# Reshaping a minibinder against a 2Fe-2S ferredoxin

A tryptophan sits at the heart of this site on a 2Fe-2S ferredoxin from Hyphomicrobiales, with a phenylalanine nearby and charged residues around the rim. A 65-residue minibinder lays two helices across it.

Target sequence: MIRIRGHHLLCALTFAGRGYSRQFERDFQAIAKRMRANEMMQIIDRPDEICQSVKDCDGSHCFEPRIDQRDALALADISELLGRELKVGDTLAPADIFTDDTRKAFRDNHIRRGCFDCQWRGFCDQIAADEFANTLLRAESV

Starting binder: LTEEELDALMDAFHAINRRLESTYRRLKASGRFSDEELAAYRAGYRRIMRALGKRLYVAYKEVLQ

Co-folded model of the target and the binder:
């Protein structure tokens, strides 16, 4: 079971192997492999495994109140996209969310309210403009 | 561009973000600036980080090749 907070669903979609630190990169790569294997995810309202890898990095403060707002906005946008209410405690398969329809919605700026104040906004914009070509969840490697 | 050089760019990117956010918090805490001035500062700092992030992606793609 992959435990993941709301706005990290958006980050997983755009994760291209680089991020806050080498430890963050290794940890997120391990999670991405589990997502590619379609391991079930559970939505949580607290720091997840990705947060633990960045808790000492100044670039991310997963314990700040604005992060909860980003989670709530991300879940609301994804819920509207999928036609299903997603809330804390719910489970879903990666295959149900990390789809080309979701990538299109991301590129078209329909699901990005949870990206507010993200220092990575410009990098993720370029990921989407490049058709998610270098993202781990789209990669064809086995 | 080498992977070590990309690491240095990533570190600089984060350091710039920390400096801009810290400055915003100090300006807000000072009580000397209007809500409009603080919003203008935050919009400007987001534009800087957005531009730097786009440039960082270019460097990232160079390392991939």
């Amino acid at each position: 079971m992959i435990r993941i907070r709301g706005h990290h669903l958006l980050c997983a979609l755009t994760f291209a192997g680089r991020g806050y630190s080498r430890q963050f990169e290794r940890d997120f790569q391990a999670i991405a492999k589990r997502m590619r294997a379609n391991e079930m995810m559970q939505i949580i309202d607290r720091p997840d495994e990705i947060c633990q890898s960045v808790k000492d990095c100044d670039g991310s403060h997963c314990f700040e109140p604005r992060i909860d707002q980003r989670d709530a906005l991300a879940l609301a946008d994804i819920s509207e996209l999928l036609g299903r209410e997603l809330k804390v405690g719910d489970t879903l398969a990666p295959a149900d969310i990390f789809t080309d329809d979701t990538r299109k919605a991301f590129r078209d700026n329909h699901i990005r309210r949870g990206c507010f104040d993200c220092q990575w906004r410009g990098f993720c914009d370029q990921i989407a403009a490049d058709e998610f070509a270098n993202t781990l969840l789209r990669a064809e490697s086995v | 561009l080498t992977e070590e050089e990309l690491d240095a760019l990533m570190d600089a990117f984060h350091a710039i973000n920390r400096r801009l956010e810290s400055t915003y918090r100090r300006l807000k805490a000072s009580g000397r600036f209007s809500d409009e001035e603080l919003a203008a500062y935050r919009a400007g700092y987001r534009r800087i980080m957005r531009a730097l992030g786009k440039r960082l992606y270019v460097a990232y793609k160079e390392v991939l090749q």

All structures and outcomes here come from computation, not from experiment.

The binder's first helix meets target R18, Q119 and W120, while its second follows the target from G122 to N134. Each round starts from the running best, and its changes are carried forward only where stated.

## Round 1: G to Y at position 53

Binder G53, in the second helix, just grazes target G122 and F123. If it becomes tyrosine, the binder is predicted to bind far worse. No reliable complex emerges, probably because the helices lie too close to admit a ring.

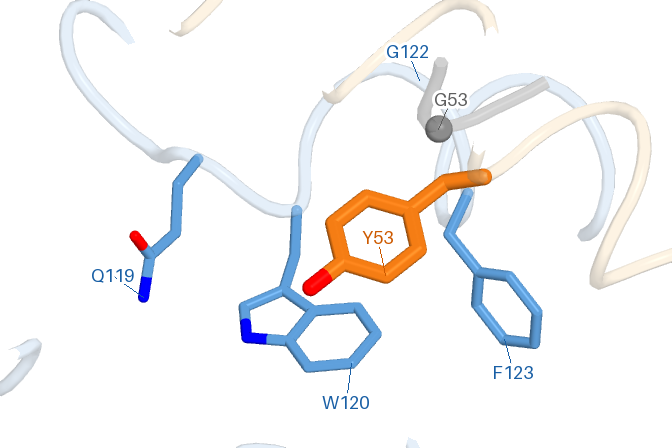
G to Y at position 53, with the old side chain gray, the new one orange, and target Q119, W120, G122 and F123 blue. Only one of the repeated predictions is pictured each time, with dashes for its possible hydrogen bonds; a bond that most other predictions lack is treated as absent in the text.

## Round 2: R to N at position 50, G to L at position 53

Binder R50 rests against target G122, which G53 also brushes. Carrying both changes, the modelled complex appears far less stable than the running best. Its arrangement is uncertain, which again suggests crowding at position 53, although losing the arginine may contribute.

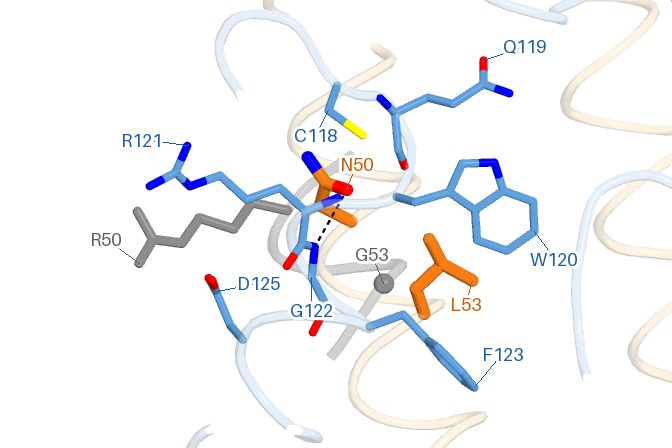
R to N at position 50 and G to L at position 53, beside target W120, G122 and F123.

## Round 3: H to Y at position 14, Y to W at position 60

Binder H14 touches target Y20 and W120 and hydrogen-bonds to Q119. Binder Y60 bonds to the target's A16 backbone, amid R18, F123 and N134. If both changes go ahead, the running best is expected to remain the better binder.

Y14 reaches the target backbone at G19 and Y20 but loses the Q119 bond, while W60 adds target I127 but loses the A16 bond. Either larger ring could be responsible.

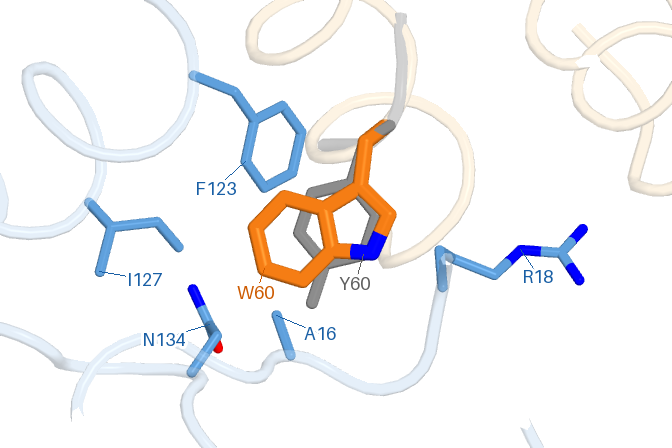
Y to W at position 60, among target A16, R18, F123, I127 and N134.

## Round 4: R to A at position 18, M to S at position 49

Binder R18 has no lasting partner on the target, and M49 only skims target Q119. The predicted call is that binding hardly changes. Neither smaller residue gains a contact, and although binder M10 and H14 lose some, the two trimmed side chains seem dispensable.

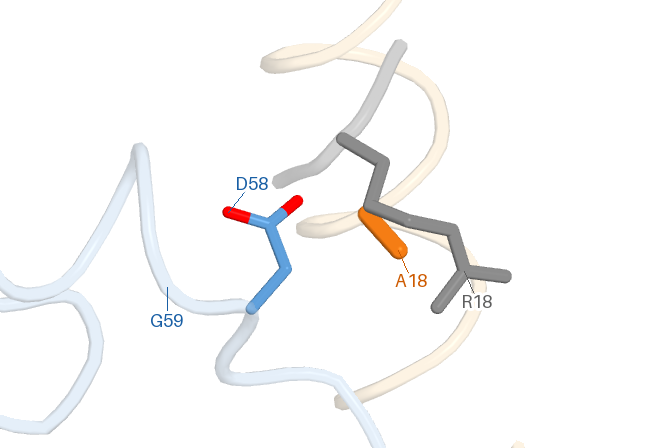
R to A at position 18, near target D58 and G59.

## Round 5: K to E at position 54, K to N at position 61

Binder K54 lies against target G122 and Q126, and K61 forms a salt bridge with target D130. The substitutions reduce predicted affinity. E54 keeps its neighbours but sits near the negative target D125, while N61 trades the bridge for a hydrogen bond to target N134. This acidic edge probably prefers positive partners.

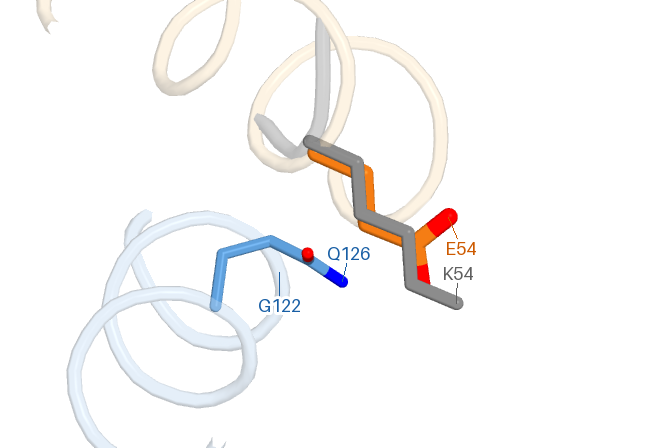
K to E at position 54, against target G122 and Q126.

## Round 6: R to L at position 18, Y to F at position 41

Neither binder R18 nor Y41 holds a steady target contact. If both changes are made, the binder is predicted to bind better, so the pair is carried forward.

The new residues also stay clear of the target. Elsewhere, binder D11 gains a salt bridge to target R22, and binder N17 a hydrogen bond to target Q119, while H14 and R50 lose some packing. The benefit may come from resettled helices, and cannot be assigned to either change.

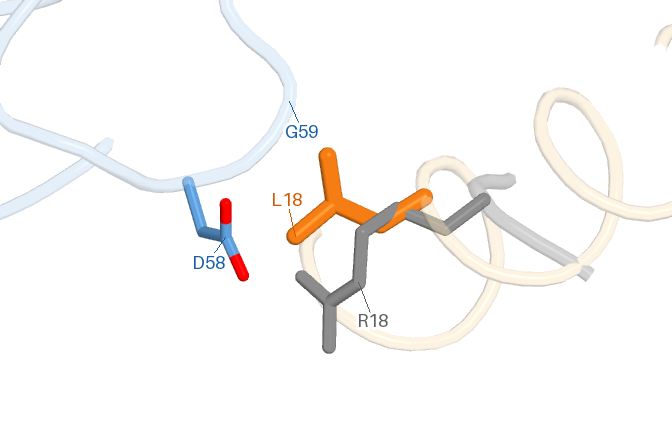
R to L at position 18, near target D58 and G59.

## Round 7: K to R at position 28

Binder K28, in the first helix, makes no persistent target contact. With arginine there, the modelled complex appears about as stable as the running best. The charge is preserved, and the new side chain finds no partner either.

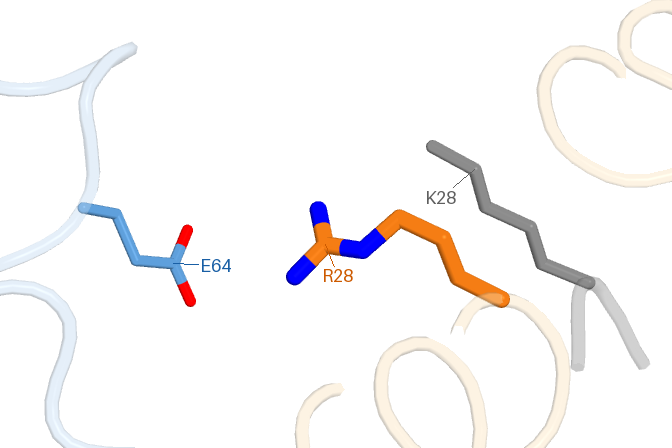
K to R at position 28, with target E64.

## Round 8: D to Q at position 7, L to Y at position 18

Binder D7 bridges to target R18 and R22, while binder L18 has no regular contact. If these changes go ahead, the running best is expected to stay ahead.

Q7 hydrogen-bonds to target R18, and Y18 touches target D58. The salt bridges from binder positions 7 and 11 vanish, and new ones from E3 and E21 apparently fail to compensate.

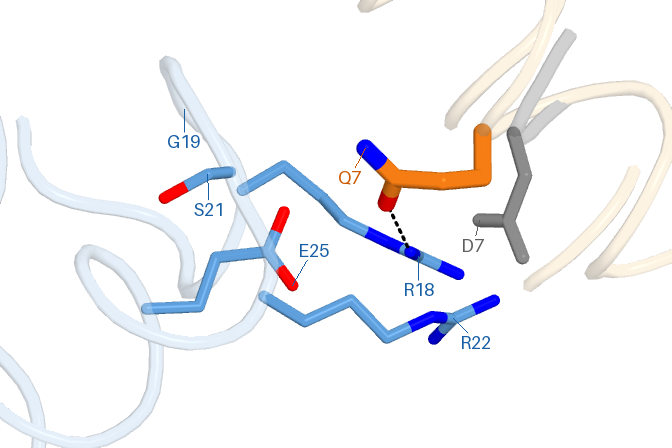
D to Q at position 7, beside target R18 and R22.

## Round 9: L to I at position 56

Binder L56 leans on target F123. The prediction for isoleucine is reduced binding. It still meets that ring, but binder D11 loses its bridge to target R22. Branching nearer the backbone may fit this helical position less well.

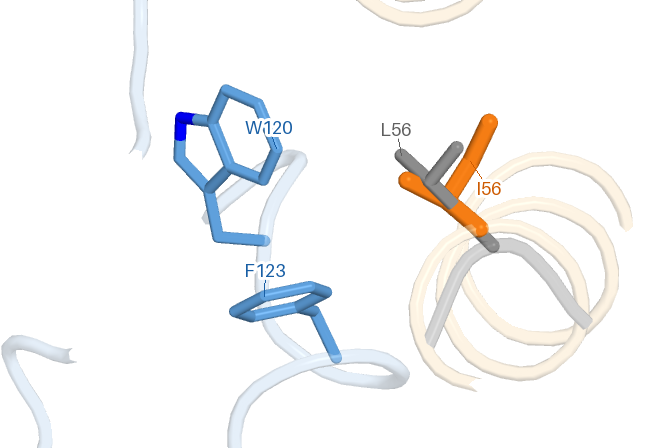
L to I at position 56, beside target W120 and F123.

## Round 10: H to N at position 14

Binder H14 touches target Y20 and hydrogen-bonds to Q119. The substitution enhances computed affinity and joins the running best.

N14 keeps both contacts and adds hydrogen bonds to the target backbone at G19 and Y20, while binder M10 reaches target F123. The compact amide seems to link both target loops, whereas tyrosine gains the backbone bonds without keeping the one to Q119.

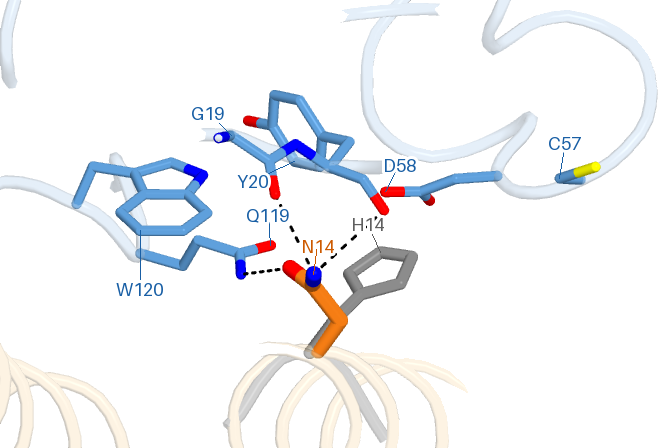
H to N at position 14, among target G19, Y20, Q119 and W120.

## Round 11: F to L at position 13

Binder F13 covers target Q119 and W120. If leucine replaces it, the binder is predicted to bind far worse. L13 retains only W120, and neighbouring N14 loses its bond to target G19. The broad ring probably both fills this surface and steadies nearby contacts.

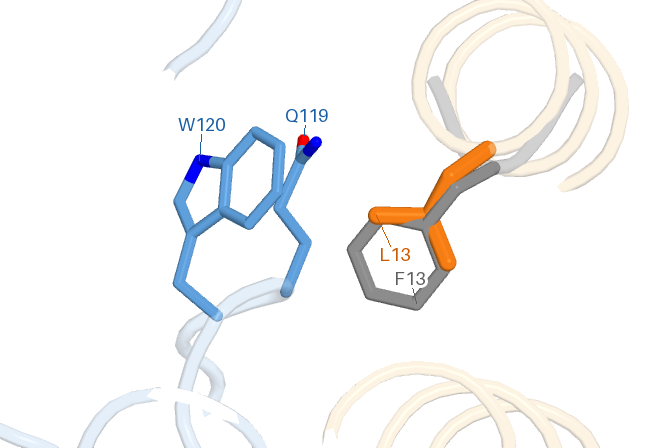
F to L at position 13, beside target Q119 and W120.

## Round 12: K to R at position 54, Y to F at position 60

Binder K54 contacts target G122 and Q126, and Y60 bonds to the target's A16 backbone. Carrying both changes, the computed complex appears about as stable as the running best. R54 keeps the same charge and neighbours. F60 loses the bond and target N134 but still lies against A16, R18 and F123, which seems sufficient.

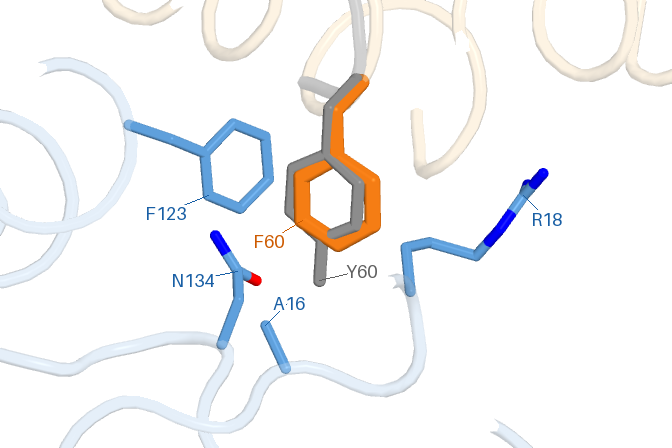
Y to F at position 60, among target A16, R18, F123 and N134.

## Round 13: F to V at position 13, Y to R at position 60

Binder F13 sits against target Q119 and W120, and Y60 against target A16, R18, F123 and N134. With both replaced, the running best is expected to be much the better binder. The variant finds no dependable placement. Lost aromatic packing is a plausible cause, perhaps compounded by repulsion from target R18.

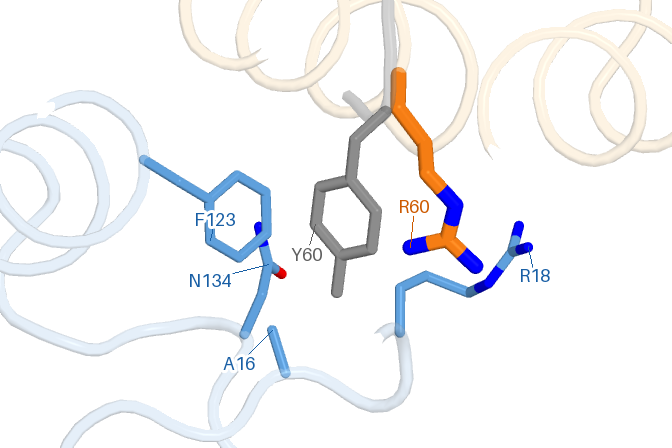
Y to R at position 60, with target A16, R18, F123 and N134.

## Round 14: L to E at position 56

Binder L56 offers a nonpolar surface to target F123. The predicted call is sharply reduced binding. E56 remains against the ring, where burying a charge is probably costly, despite a new bridge from binder E3 to target R18.

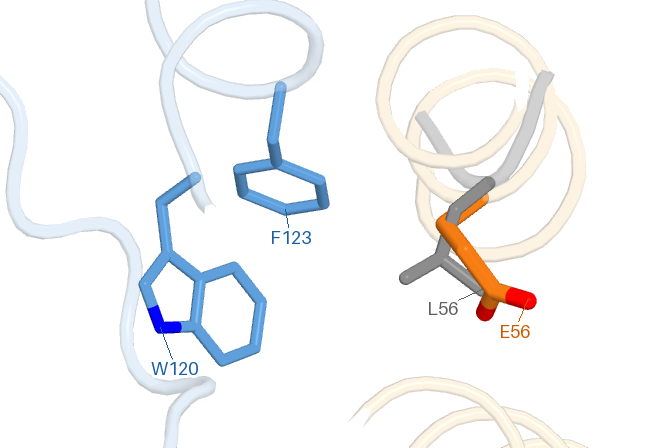
L to E at position 56, beside target W120 and F123.

## Round 15: F to Q at position 13, Y to T at position 57

Binder F13 meets target Q119 and W120, while Y57 spans target F123, Q126 and I127 and hydrogen-bonds to D130. The substitutions greatly reduce predicted affinity. No convincing complex forms, presumably because each helix loses an aromatic anchor.

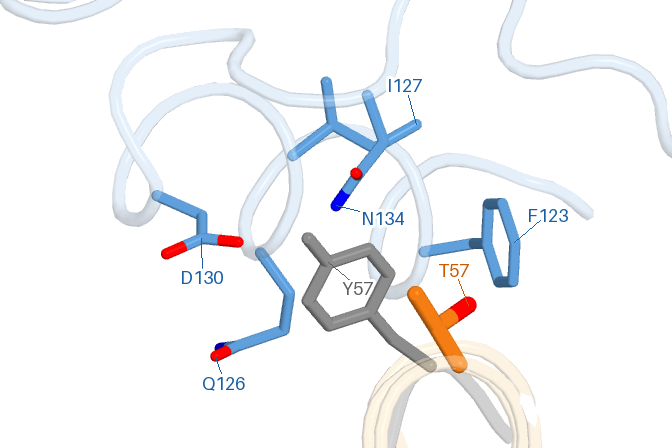
Y to T at position 57, laid onto the earlier design's pose, with target F123, Q126, I127 and D130.

## Round 16: M to F at position 10, L to R at position 18

Binder M10 nestles among target R18, W120 and F123, and L18 now touches target D58. If both changes are made, the binder is expected to bind better, and both are kept.

F10 has the same partners as the methionine, while the restored binder R18 makes no steady contact. A rigid ring may better suit the target's aromatic residues and arginine, though neither change is tested alone.

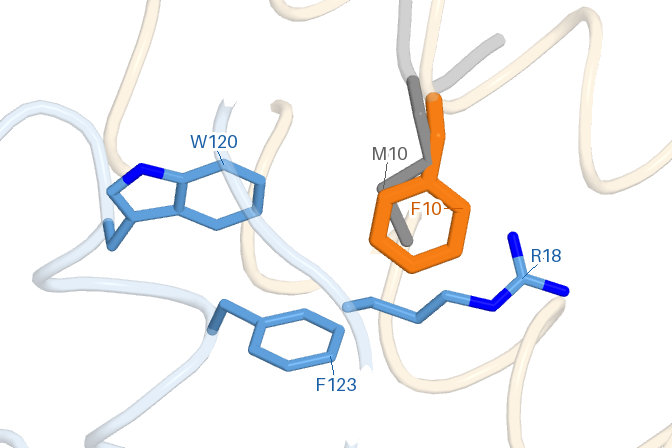
M to F at position 10, among target R18, W120 and F123.

## Round 17: D to I at position 11, R to Q at position 50

Binder D11 pairs with target R22, and R50 with target D125, close to the positive R121. With both changes, the modelled complex appears about as stable as the running best. Both bridges disappear, so they may be worth little, or relief of repulsion from target R121 may offset the loss.

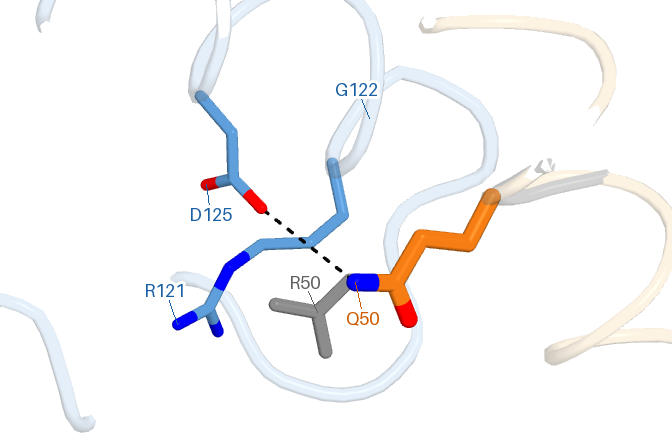
R to Q at position 50, near target R121, G122 and D125.

## Round 18: D to W at position 7, K to Q at position 54

Binder D7 pairs with target R18 and R22, and K54 adjoins target G122 and Q126. If both are changed, the running best is predicted to remain the stronger binder.

W7 lies against both arginines and target E25 without salt bridges. Q54 keeps its neighbours, but binder R50 loses its bridge to target D125. Poorer charge pairing is the likely cost.

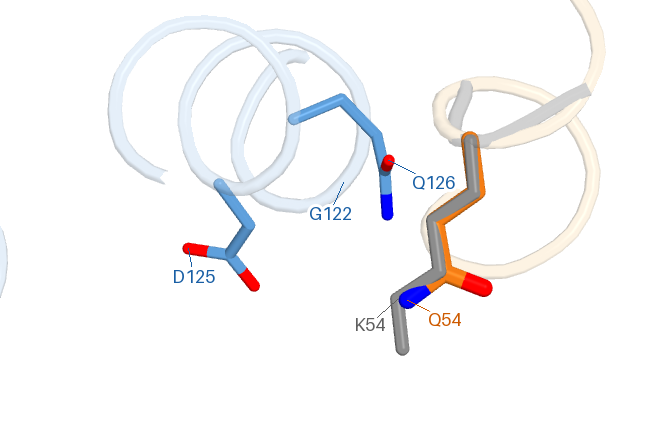
K to Q at position 54, beside target G122, D125 and Q126.

## Round 19: Y to F at position 60

Binder Y60 still bonds to the target's A16 backbone, beside R18, F123 and N134. The prediction is essentially unchanged binding. F60 gives up the bond and N134 but keeps its other contacts, suggesting that the hydroxyl adds little.

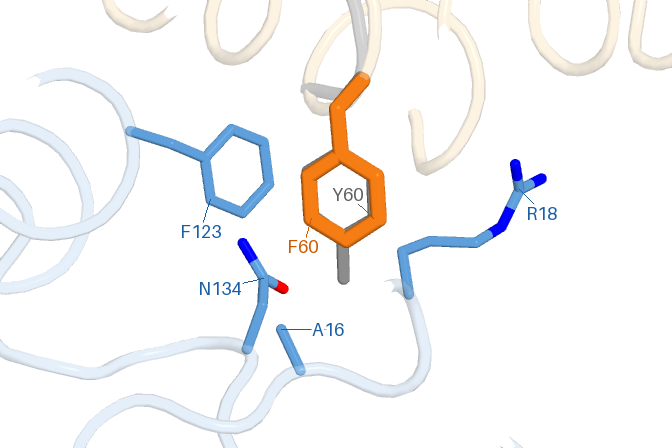
Y to F at position 60, with target A16, R18, F123 and N134.

## M to F at position 10, H to N at position 14 and Y to F at position 41 together

The overall best is the design from round 16: LTEEELDALFDAFNAINRRLESTYRRLKASGRFSDEELAAFRAGYRRIMRALGKRLYVAYKEVLQ

It is predicted to bind far better than the start, with a confidently modelled interface.

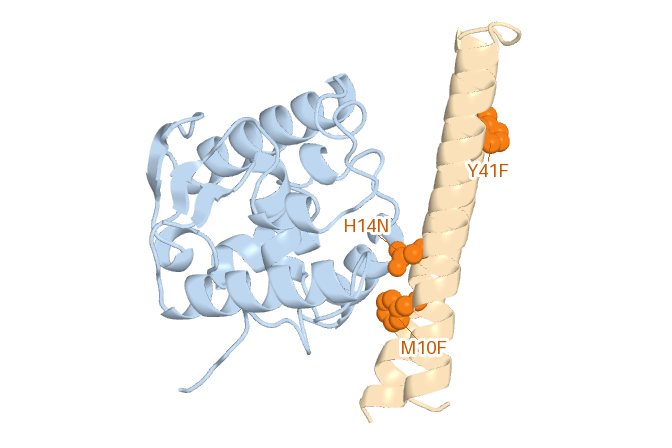
The final complex, with the target pale blue, the binder pale orange and side chains that differ from the start as orange spheres.

The predictions favor a nonpolar core over target W120 and F123, built from binder F10, F13, L56, Y57 and either tyrosine or phenylalanine at position 60. Single changes support F13 and L56, whereas the evidence for F10 and Y57 comes from pairs. Beside this core, they favor asparagine at position 14 to link the target's loops, and glycine at position 53, where room seems scarce.

At the rim, paired changes point to an acid at binder position 7, facing target R18 and R22, and to positive residues at positions 54 and 61, near target D125 and D130. The predictions disfavor bulk at position 53, smaller replacements for the ring at position 13, and isoleucine or a negative charge at position 56.